# Reading the interface of a minibinder for YgiN

The starting design is an 81-residue minibinder that lays its second strand alongside a strand of its target, the quinol monooxygenase YgiN from Micrococcales.

Target sequence: MTVALYAEFTATPGNLERVRTLIDEFAGVVRAEPGNIRFDAHSVEAHPASIFVYELYRDPAAFEAHLAAPAGAVFNRALTDLVEGGGSTLTMLAPVSISL

Starting design: MLSKKEILKNKLLDIYNSIPEGTDKMNHTFEVPEDLSELDEIKKNLKEIMKELKEEKKIEVFYTLLPKGDKVYIIVAFEAI

The predicted pose of the binder on its target:
Amino acid sequence: MTVALYAEFTATPGNLERVRTLIDEFAGVVRAEPGNIRFDAHSVEAHPASIFVYELYRDPAAFEAHLAAPAGAVFNRALTDLVEGGGSTLTMLAPVSISL
Amino acid sequence: MLSKKEILKNKLLDIYNSIPEGTDKMNHTFEVPEDLSELDEIKKNLKEIMKELKEEKKIEVFYTLLPKGDKVYIIVAFEAI
Repeated sequence: MTVALYAEFTATPGNLERVRTLIDEFAGVVRAEPGNIRFDAHSVEAHPASIFVYELYRDPAAFEAHLAAPAGAVFNRALTDLVEGGGSTLTMLAPVSISL
Repeated sequence: MLSKKEILKNKLLDIYNSIPEGTDKMNHTFEVPEDLSELDEIKKNLKEIMKELKEEKKIEVFYTLLPKGDKVYIIVAFEAI
């Protein structure tokens, strides 16, 4: 069963372009994971400093491998001084109507 | 009696001290479970703990938060300055 979620973080003033570059680079790493199906980063139109990332993994094991991968820690290190609170929050999603 | 912040800070410090010497600390990621009902307080406390561990111990903490079921997991890694 697939695992769907979104990540949220908000760039502090002056850091949006750095955060955009960072998430673009990290997205490339995540998309190379065997179990990653989707990693789509967006900004919130009304609040462009706020980033929303939709993620989809083929099964729970693929998601656990993603959480354990060192690349995520490296991303979080780079994010620390660039976002409110110093870290991101994930939200798990259950399907209501999805196309696969 | 320790505050919730000090309890969490001590948990993170114990985990940091458990990391094998001679390895890259960034290769060690941990999942720290807490009650989901405390999510907003955890966010506030983590902000303070990150500052304190950096200033007092030269430890940097990096995290993401994963609410799941009735828990929130702090997905955490560390680096020494």

Binder Leu65 pairs through backbone hydrogen bonds with target Ser88 and Leu90, while binder Tyr63 rests on the target's glycine loop, Gly85 to Gly87. Binder Met26, Phe62 and Ile75 lean on the target's helices, and binder Glu79 forms a salt bridge with target Arg77.

All structures and mutation effects here are inferred from computed predictions, not measured. Each variant mutates the template, meaning the best binder so far, which is initially the starting design.

## 1. M26Q and T64F

Binder Met26 lies against target Ala73, Val74 and Arg77, while binder Thr64 hydrogen-bonds to target Ser88 and touches Leu90. What do M26Q and T64F do together?

Result: Predicted binding is reduced, and the variant cannot be placed reliably. Phenylalanine lacks threonine's hydrogen-bonding hydroxyl, which may matter, but either mutation could be responsible.

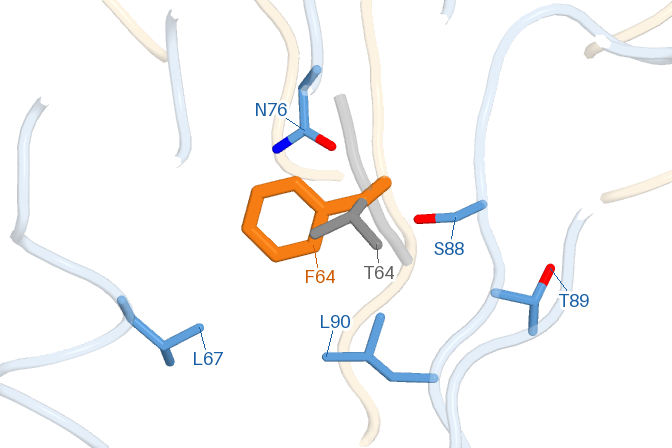
T64F near target Asn76, Ser88 and Leu90, with the old side chain gray, the new one orange and target residues blue. Here and below, any dashes link polar atoms that lie close in one sampled model; the text counts only contacts that most of the models share.

## 2. M26L and Y63E

Binder Met26 touches a target helix, and binder Tyr63 covers the glycine loop, hydrogen-bonding to the backbone of target Gly85. How does M26L with Y63E fare?

Result: Predicted affinity decreases sharply, with no dependable arrangement of the complex. Glutamate may be a poor substitute for a flat ring against glycines, though its effect is not isolated.

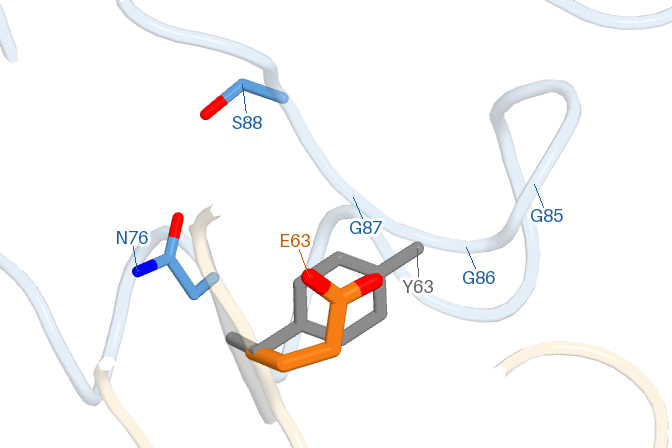
Y63E beside target Gly85, Gly86 and Gly87.

## 3. A77K

Binder Ala77, on the third strand, just grazes target Ala73. What happens with A77K?

Result: The mutation is predicted to weaken binding greatly. Its new contacts are uncertain, but a long, charged side chain probably finds too little room against the target's helices.

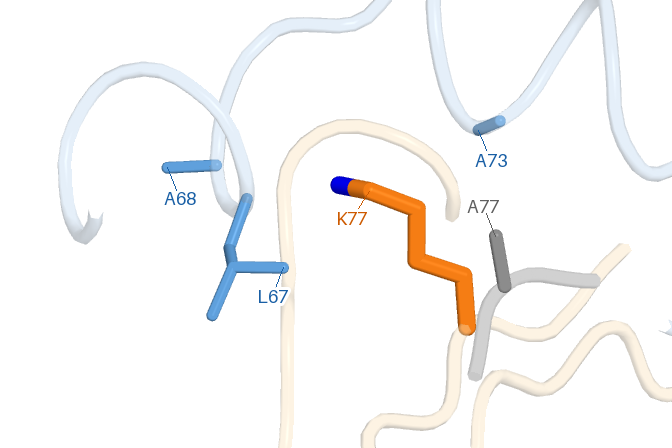
A77K near target Leu67, Ala68 and Ala73.

## 4. L65F

Binder Leu65 pairs with the target strand and rests against target Thr89. How does L65F compare?

Result: Predicted binding is reduced, and the binder's placement is uncertain. Phenylalanine offers the same backbone groups, so the likely difficulty is the bulk or shape of its ring.

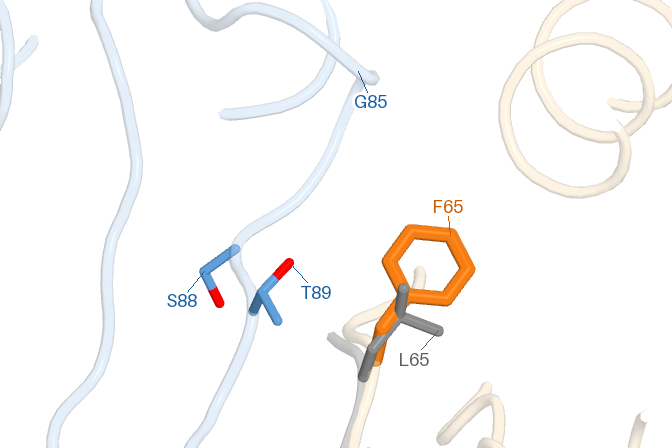
L65F beside target Gly85, Ser88 and Thr89.

## 5. M50T and Y63L

Binder Met50, on the second helix, brushes target Thr80, Gly85 and Gly86, near where binder Tyr63 meets the glycine loop. What follows from M50T with Y63L?

Result: A large decrease in predicted affinity follows, without a trustworthy model of the contacts. Losing the tyrosine ring is a plausible cause, although M50T may contribute.

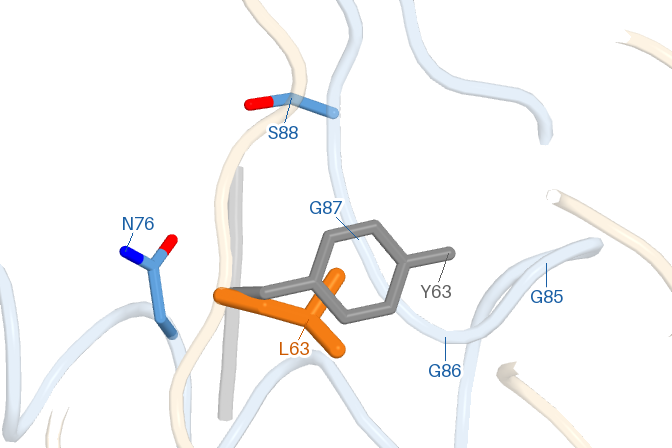
Y63L near target Asn76 and Gly85 to Ser88.

## 6. T29I and A77G

Binder Thr29, on the first strand, lightly contacts target Leu67, Ala68 and Ala73, and binder Ala77 also skims target Ala73. What is the effect of T29I with A77G?

Result: Predicted binding is greatly improved, and this variant becomes the template. Neither new residue keeps a steady target contact. Elsewhere, binder Phe62 gains target Ala73 as binder Met26 loses it, and binder Glu60 reaches target Arg77, while also nearing the like-charged target Asp81.

Glycine may let the sheet settle closer, or isoleucine may stabilize the binder's strand. The credit cannot be divided.

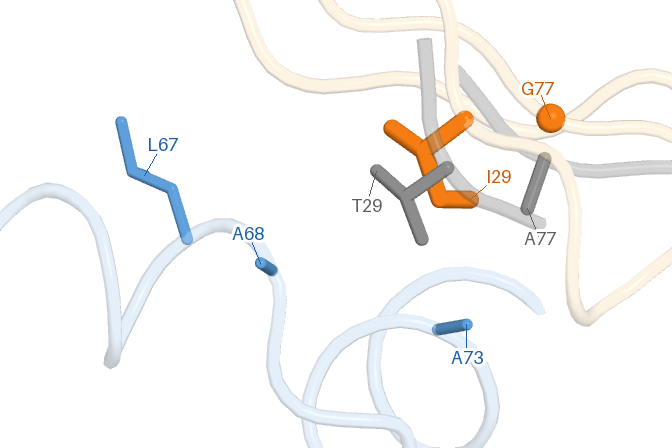
T29I and A77G near target Leu67, Ala68 and Ala73.

## 7. P67V

Binder Pro67, on the second strand, touches target Thr89. What does P67V change?

Result: The mutation is predicted to strengthen binding and joins the template. Binder Val67 makes backbone hydrogen bonds with target Leu90 and Met92. Proline has no backbone NH to donate, so replacing it probably helps by extending the strand pairing. Binder Asn27 also gains a hydrogen bond to the backbone of target Ala68, and binder Met26 regains target Ala73.

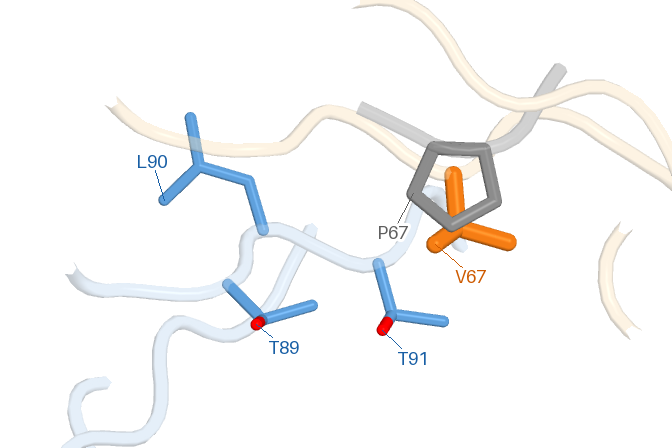
P67V alongside target Thr89, Leu90 and Thr91.

## 8. F62D and Y63H

Binder Phe62 sits against target Ala73, Asn76 and Arg77, and binder Tyr63 hydrogen-bonds to the glycine loop. How do F62D and Y63H fare together?

Result: Predicted binding is essentially unchanged, so the template stays. Binder Asp62 loses target Ala73 but forms a salt bridge with target Arg77. Binder His63 loses the hydrogen bond yet still covers target Gly86 and Gly87. Gains may offset losses, or a flat ring may be all the loop needs.

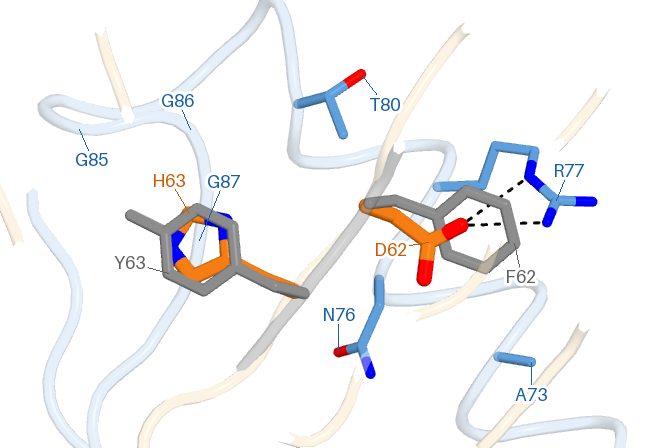
F62D and Y63H near target Ala73, Arg77 and Gly85 to Gly87.

## 9. N27L and L65H

Binder Asn27 hydrogen-bonds to the backbone of target Ala68 and Ala69, while binder Leu65 pairs with the target strand. What comes of N27L with L65H?

Result: Predicted affinity decreases. Binder His65 preserves the pairing, but binder Leu27 exchanges the hydrogen bonds for contact with target Ala73, which binder Met26 loses. Removing the amide may be the cost, though histidine could share the blame.

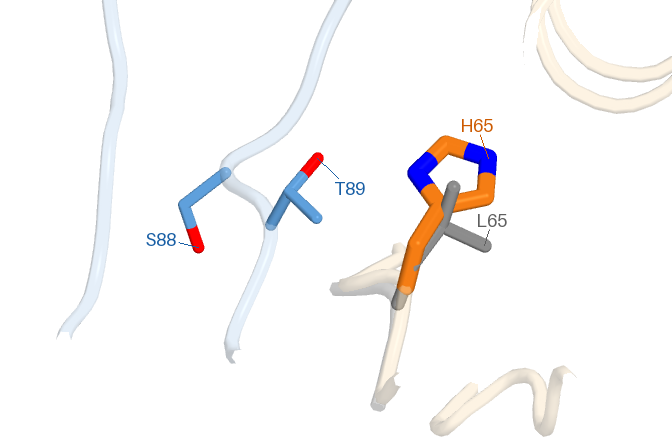
L65H beside target Ser88 and Thr89.

## 10. K68R

Binder Lys68, on the second strand, lies against target Met92. What does K68R do?

Result: Predicted binding is about the same, and the mutation is not kept. Binder Arg68 touches the same methionine, suggesting that either long, positive side chain serves here.

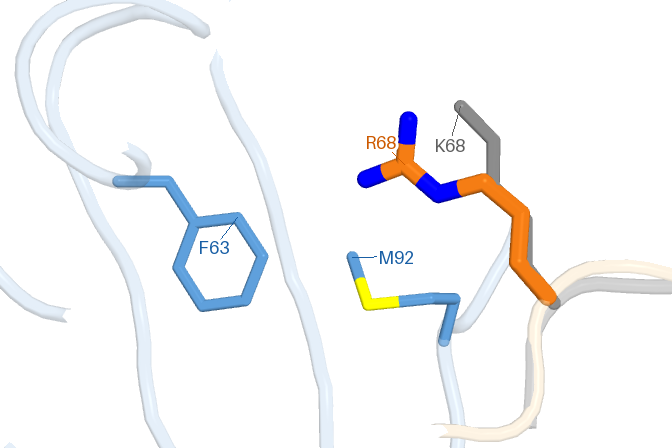
K68R near target Phe63 and Met92.

## 11. M26R and I42L

Binder Met26 touches target Ala73 from a loop, whereas binder Ile42, on the second helix, has no lasting target contact. How does M26R with I42L compare?

Result: Predicted affinity increases, and both mutations enter the template. Binder Arg26 still touches target Ala73, binder Leu42 stays off the interface, and binder Thr64 gains contact with target Asn76. These contacts do not clearly explain the gain or show which mutation supplies it.

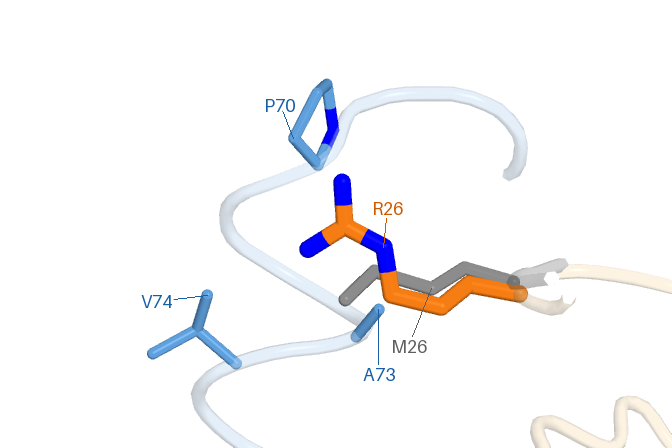
M26R near target Pro70, Ala73 and Val74.

## 12. N27Y and L65Y

Binder Asn27 bonds to the backbone of target Ala68 and Ala69, and binder Leu65 rests on target Thr89. What happens with N27Y and L65Y?

Result: Predicted binding is greatly reduced. Binder Tyr27 trades those bonds for one to the backbone of target Ala73 and touches target Leu67 and Ala68. Binder Tyr65 stays paired, but neighboring Thr64 shifts, losing its bond to the backbone of target Ser88. Despite the new contacts, one or both rings may distort the fit.

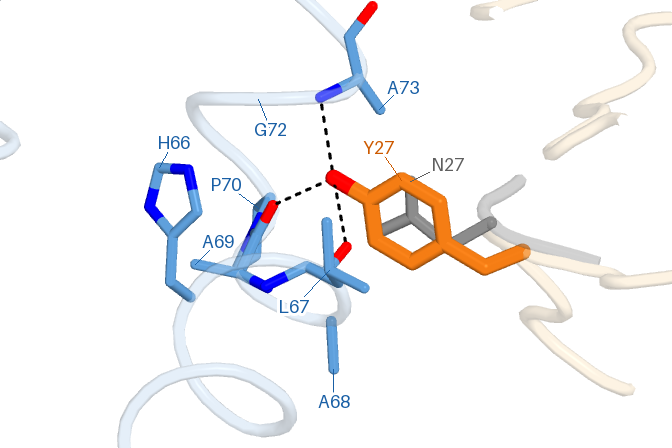
N27Y among target Leu67, Ala68, Ala69 and Ala73.

## 13. N27D and V67I

Binder Asn27 hydrogen-bonds to the target backbone, while binder Val67 pairs with target Leu90 and Met92 and touches Thr91. How does N27D with V67I fare?

Result: The pair is predicted to weaken binding. Binder Ile67 keeps the pairing and leans on target Thr89 instead, while binder Asp27 only skims the target. The likelier cause is that aspartate's side chain cannot donate hydrogen bonds to backbone carbonyls.

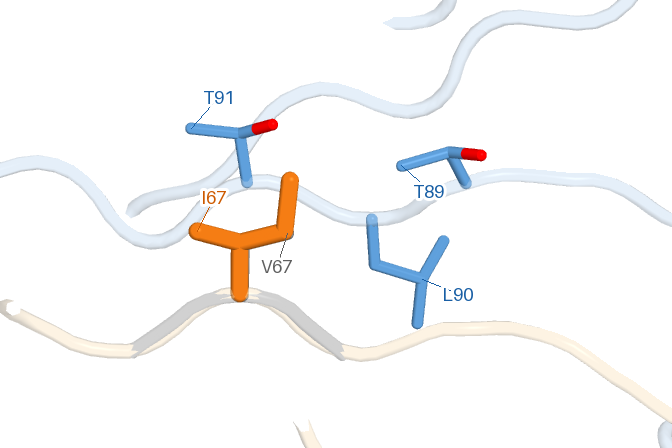
V67I alongside target Thr89, Leu90 and Thr91.

## 14. V67M and E79F

Binder Val67 pairs with the target strand, and binder Glu79 forms a salt bridge with target Arg77. What do V67M and E79F do?

Result: Predicted affinity decreases steeply. Binder Met67 remains paired, and binder Phe79 touches the arginine but cannot complement its charge. The lost salt bridge is a plausible cause, although binder Asn27 and Thr64 also shift their contacts and V67M may contribute.

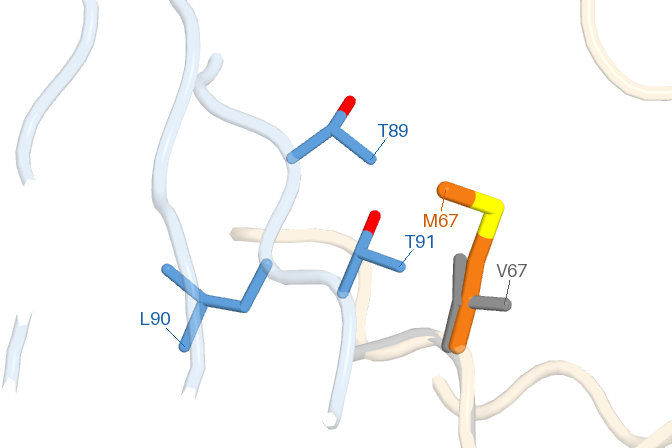
V67M alongside target Thr89, Leu90 and Thr91.

## 15. V67P and E79N

Binder Val67 bonds to target Leu90 and Met92, and binder Glu79 to target Arg77. What is the effect of V67P with E79N?

Result: Predicted binding is much reduced. Binder Pro67 touches target Thr89 without the backbone bonds. Binder Asn79 meets target Arg77 without a salt bridge, and binder Glu60 no longer rests against that arginine. Both shorter pairing and lost charge probably matter.

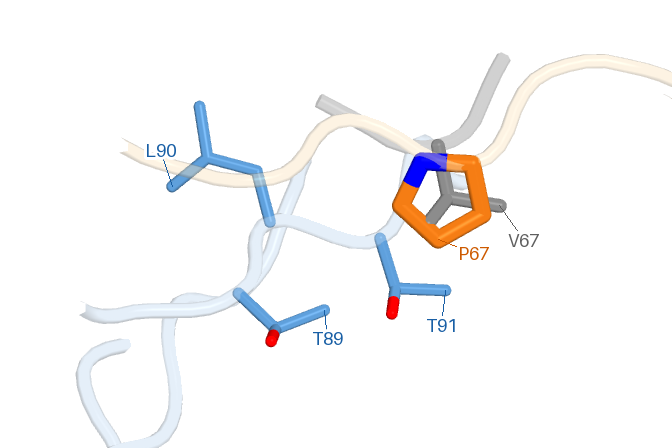
V67P alongside target Thr89, Leu90 and Thr91.

## 16. Y63L

Binder Tyr63 spans target Gly85 to Gly87 and hydrogen-bonds to the Gly85 backbone. What does Y63L do alone?

Result: It is predicted to weaken binding. Binder Leu63 makes only glancing contact with the loop, and binder Thr64 loses its packing against target Asn76. Glycines leave their backbone exposed, and a flat ring probably covers it better than a branched side chain.

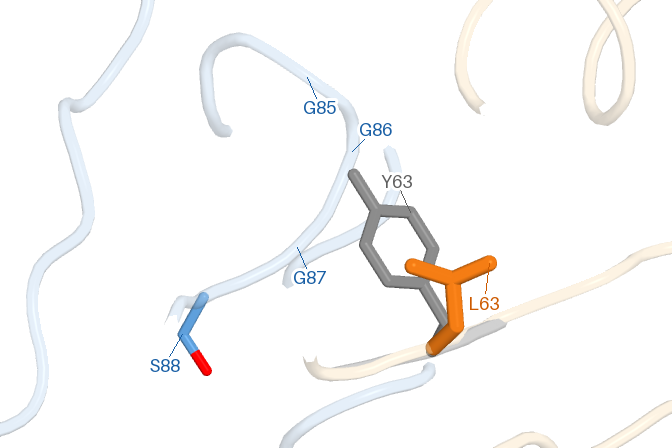
Y63L beside target Gly85 to Ser88.

## 17. F62Y

Binder Phe62 contacts target Ala73, Asn76 and Arg77. How does F62Y compare?

Result: Predicted binding is effectively unchanged, and the template keeps phenylalanine. Binder Tyr62 meets the same residues, so its hydroxyl appears to add little.

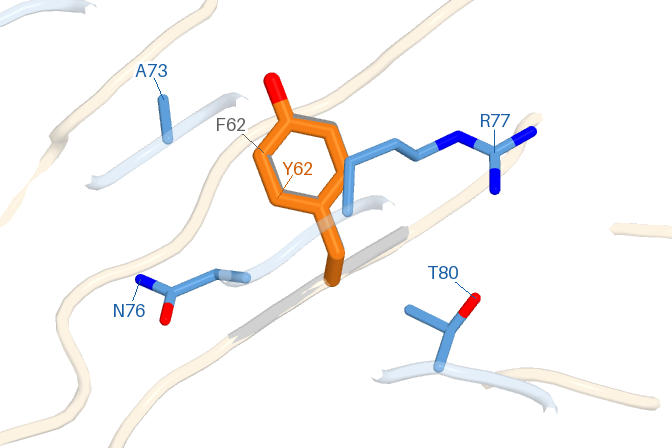
F62Y near target Ala73, Asn76, Arg77 and Thr80.

## 18. K47N

Binder Lys47 reaches from the second helix to target Gly85. What follows from K47N?

Result: Predicted affinity holds about level, leaving the template as it is. Binder Asn47 keeps the contact, which seems to need neither lysine's length nor its charge.

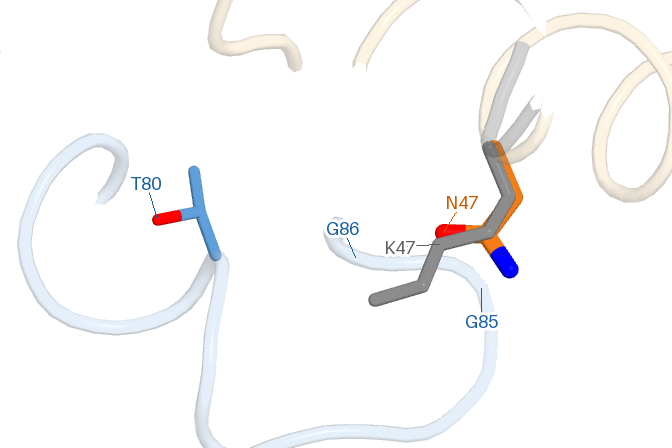
K47N near target Thr80, Gly85 and Gly86.

## 19. F62Q and I75W

Binder Phe62 lies against target Ala73, Asn76 and Arg77, and binder Ile75, on the third strand, touches target Leu67. What happens with F62Q and I75W?

Result: Predicted binding is greatly reduced. Binder Gln62 loses target Ala73, while binder Trp75 adds a hydrogen bond to the backbone of target Leu67. Binder Asn27, Glu60 and Thr64 also lose contacts, suggesting that tryptophan may wedge the surfaces apart, though its effect is not isolated.

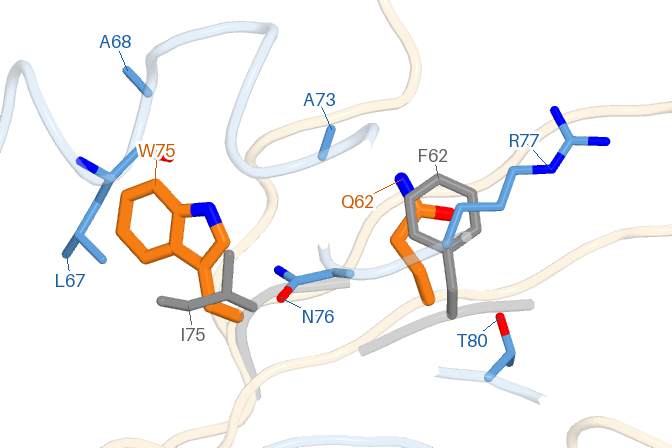
F62Q and I75W near target Leu67, Ala73, Asn76 and Arg77.

## What this target wants from a binder

The best design carries M26R, T29I, I42L, P67V and A77G, and its predicted binding is greatly improved over the start, with a confidently modelled interface.

Final design: MLSKKEILKNKLLDIYNSIPEGTDKRNHIFEVPEDLSELDELKKNLKEIMKELKEEKKIEVFYTLLVKGDKVYIIVGFEAI

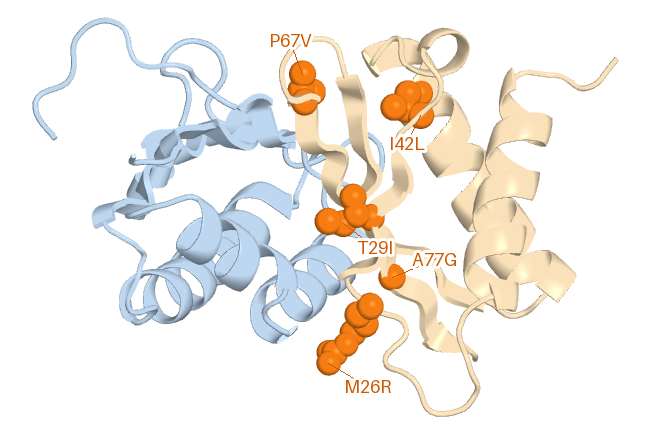
The whole final complex, with the target pale blue, the binder pale orange and side chains that differ from the start as orange spheres.

The predictions favor a binder strand that pairs with target Ser88, Leu90 and Met92 through the backbones of binder Leu65 and Val67. Binder position 67 does better with valine's free NH than with proline, and every variant with a ring at position 65 fares worse. Alongside, binder Thr64 hydrogen-bonds to target Ser88, and binder Leu66 gives hydrophobic cover to target Leu90 and Met92.

Around that strand, they favor a flat ring at binder position 63 over the glycine loop, rather than leucine or glutamate. Paired mutations also point to keeping the amide of binder Asn27 for the backbone of target Ala68 and Ala69, and an acid at binder position 79, which joins binder Glu60 in salt bridges to target Arg77.

Facing the target's helices, the predictions favor a small residue at binder position 77, disfavor lysine there and cast doubt on tryptophan at 75. Binder Ile29 with Gly77, and Arg26 with Leu42, are supported only as pairs. Binder position 62 accepts phenylalanine or tyrosine, or aspartate when accompanied by His63, while positions 47 and 68 tolerate the polar replacements tried.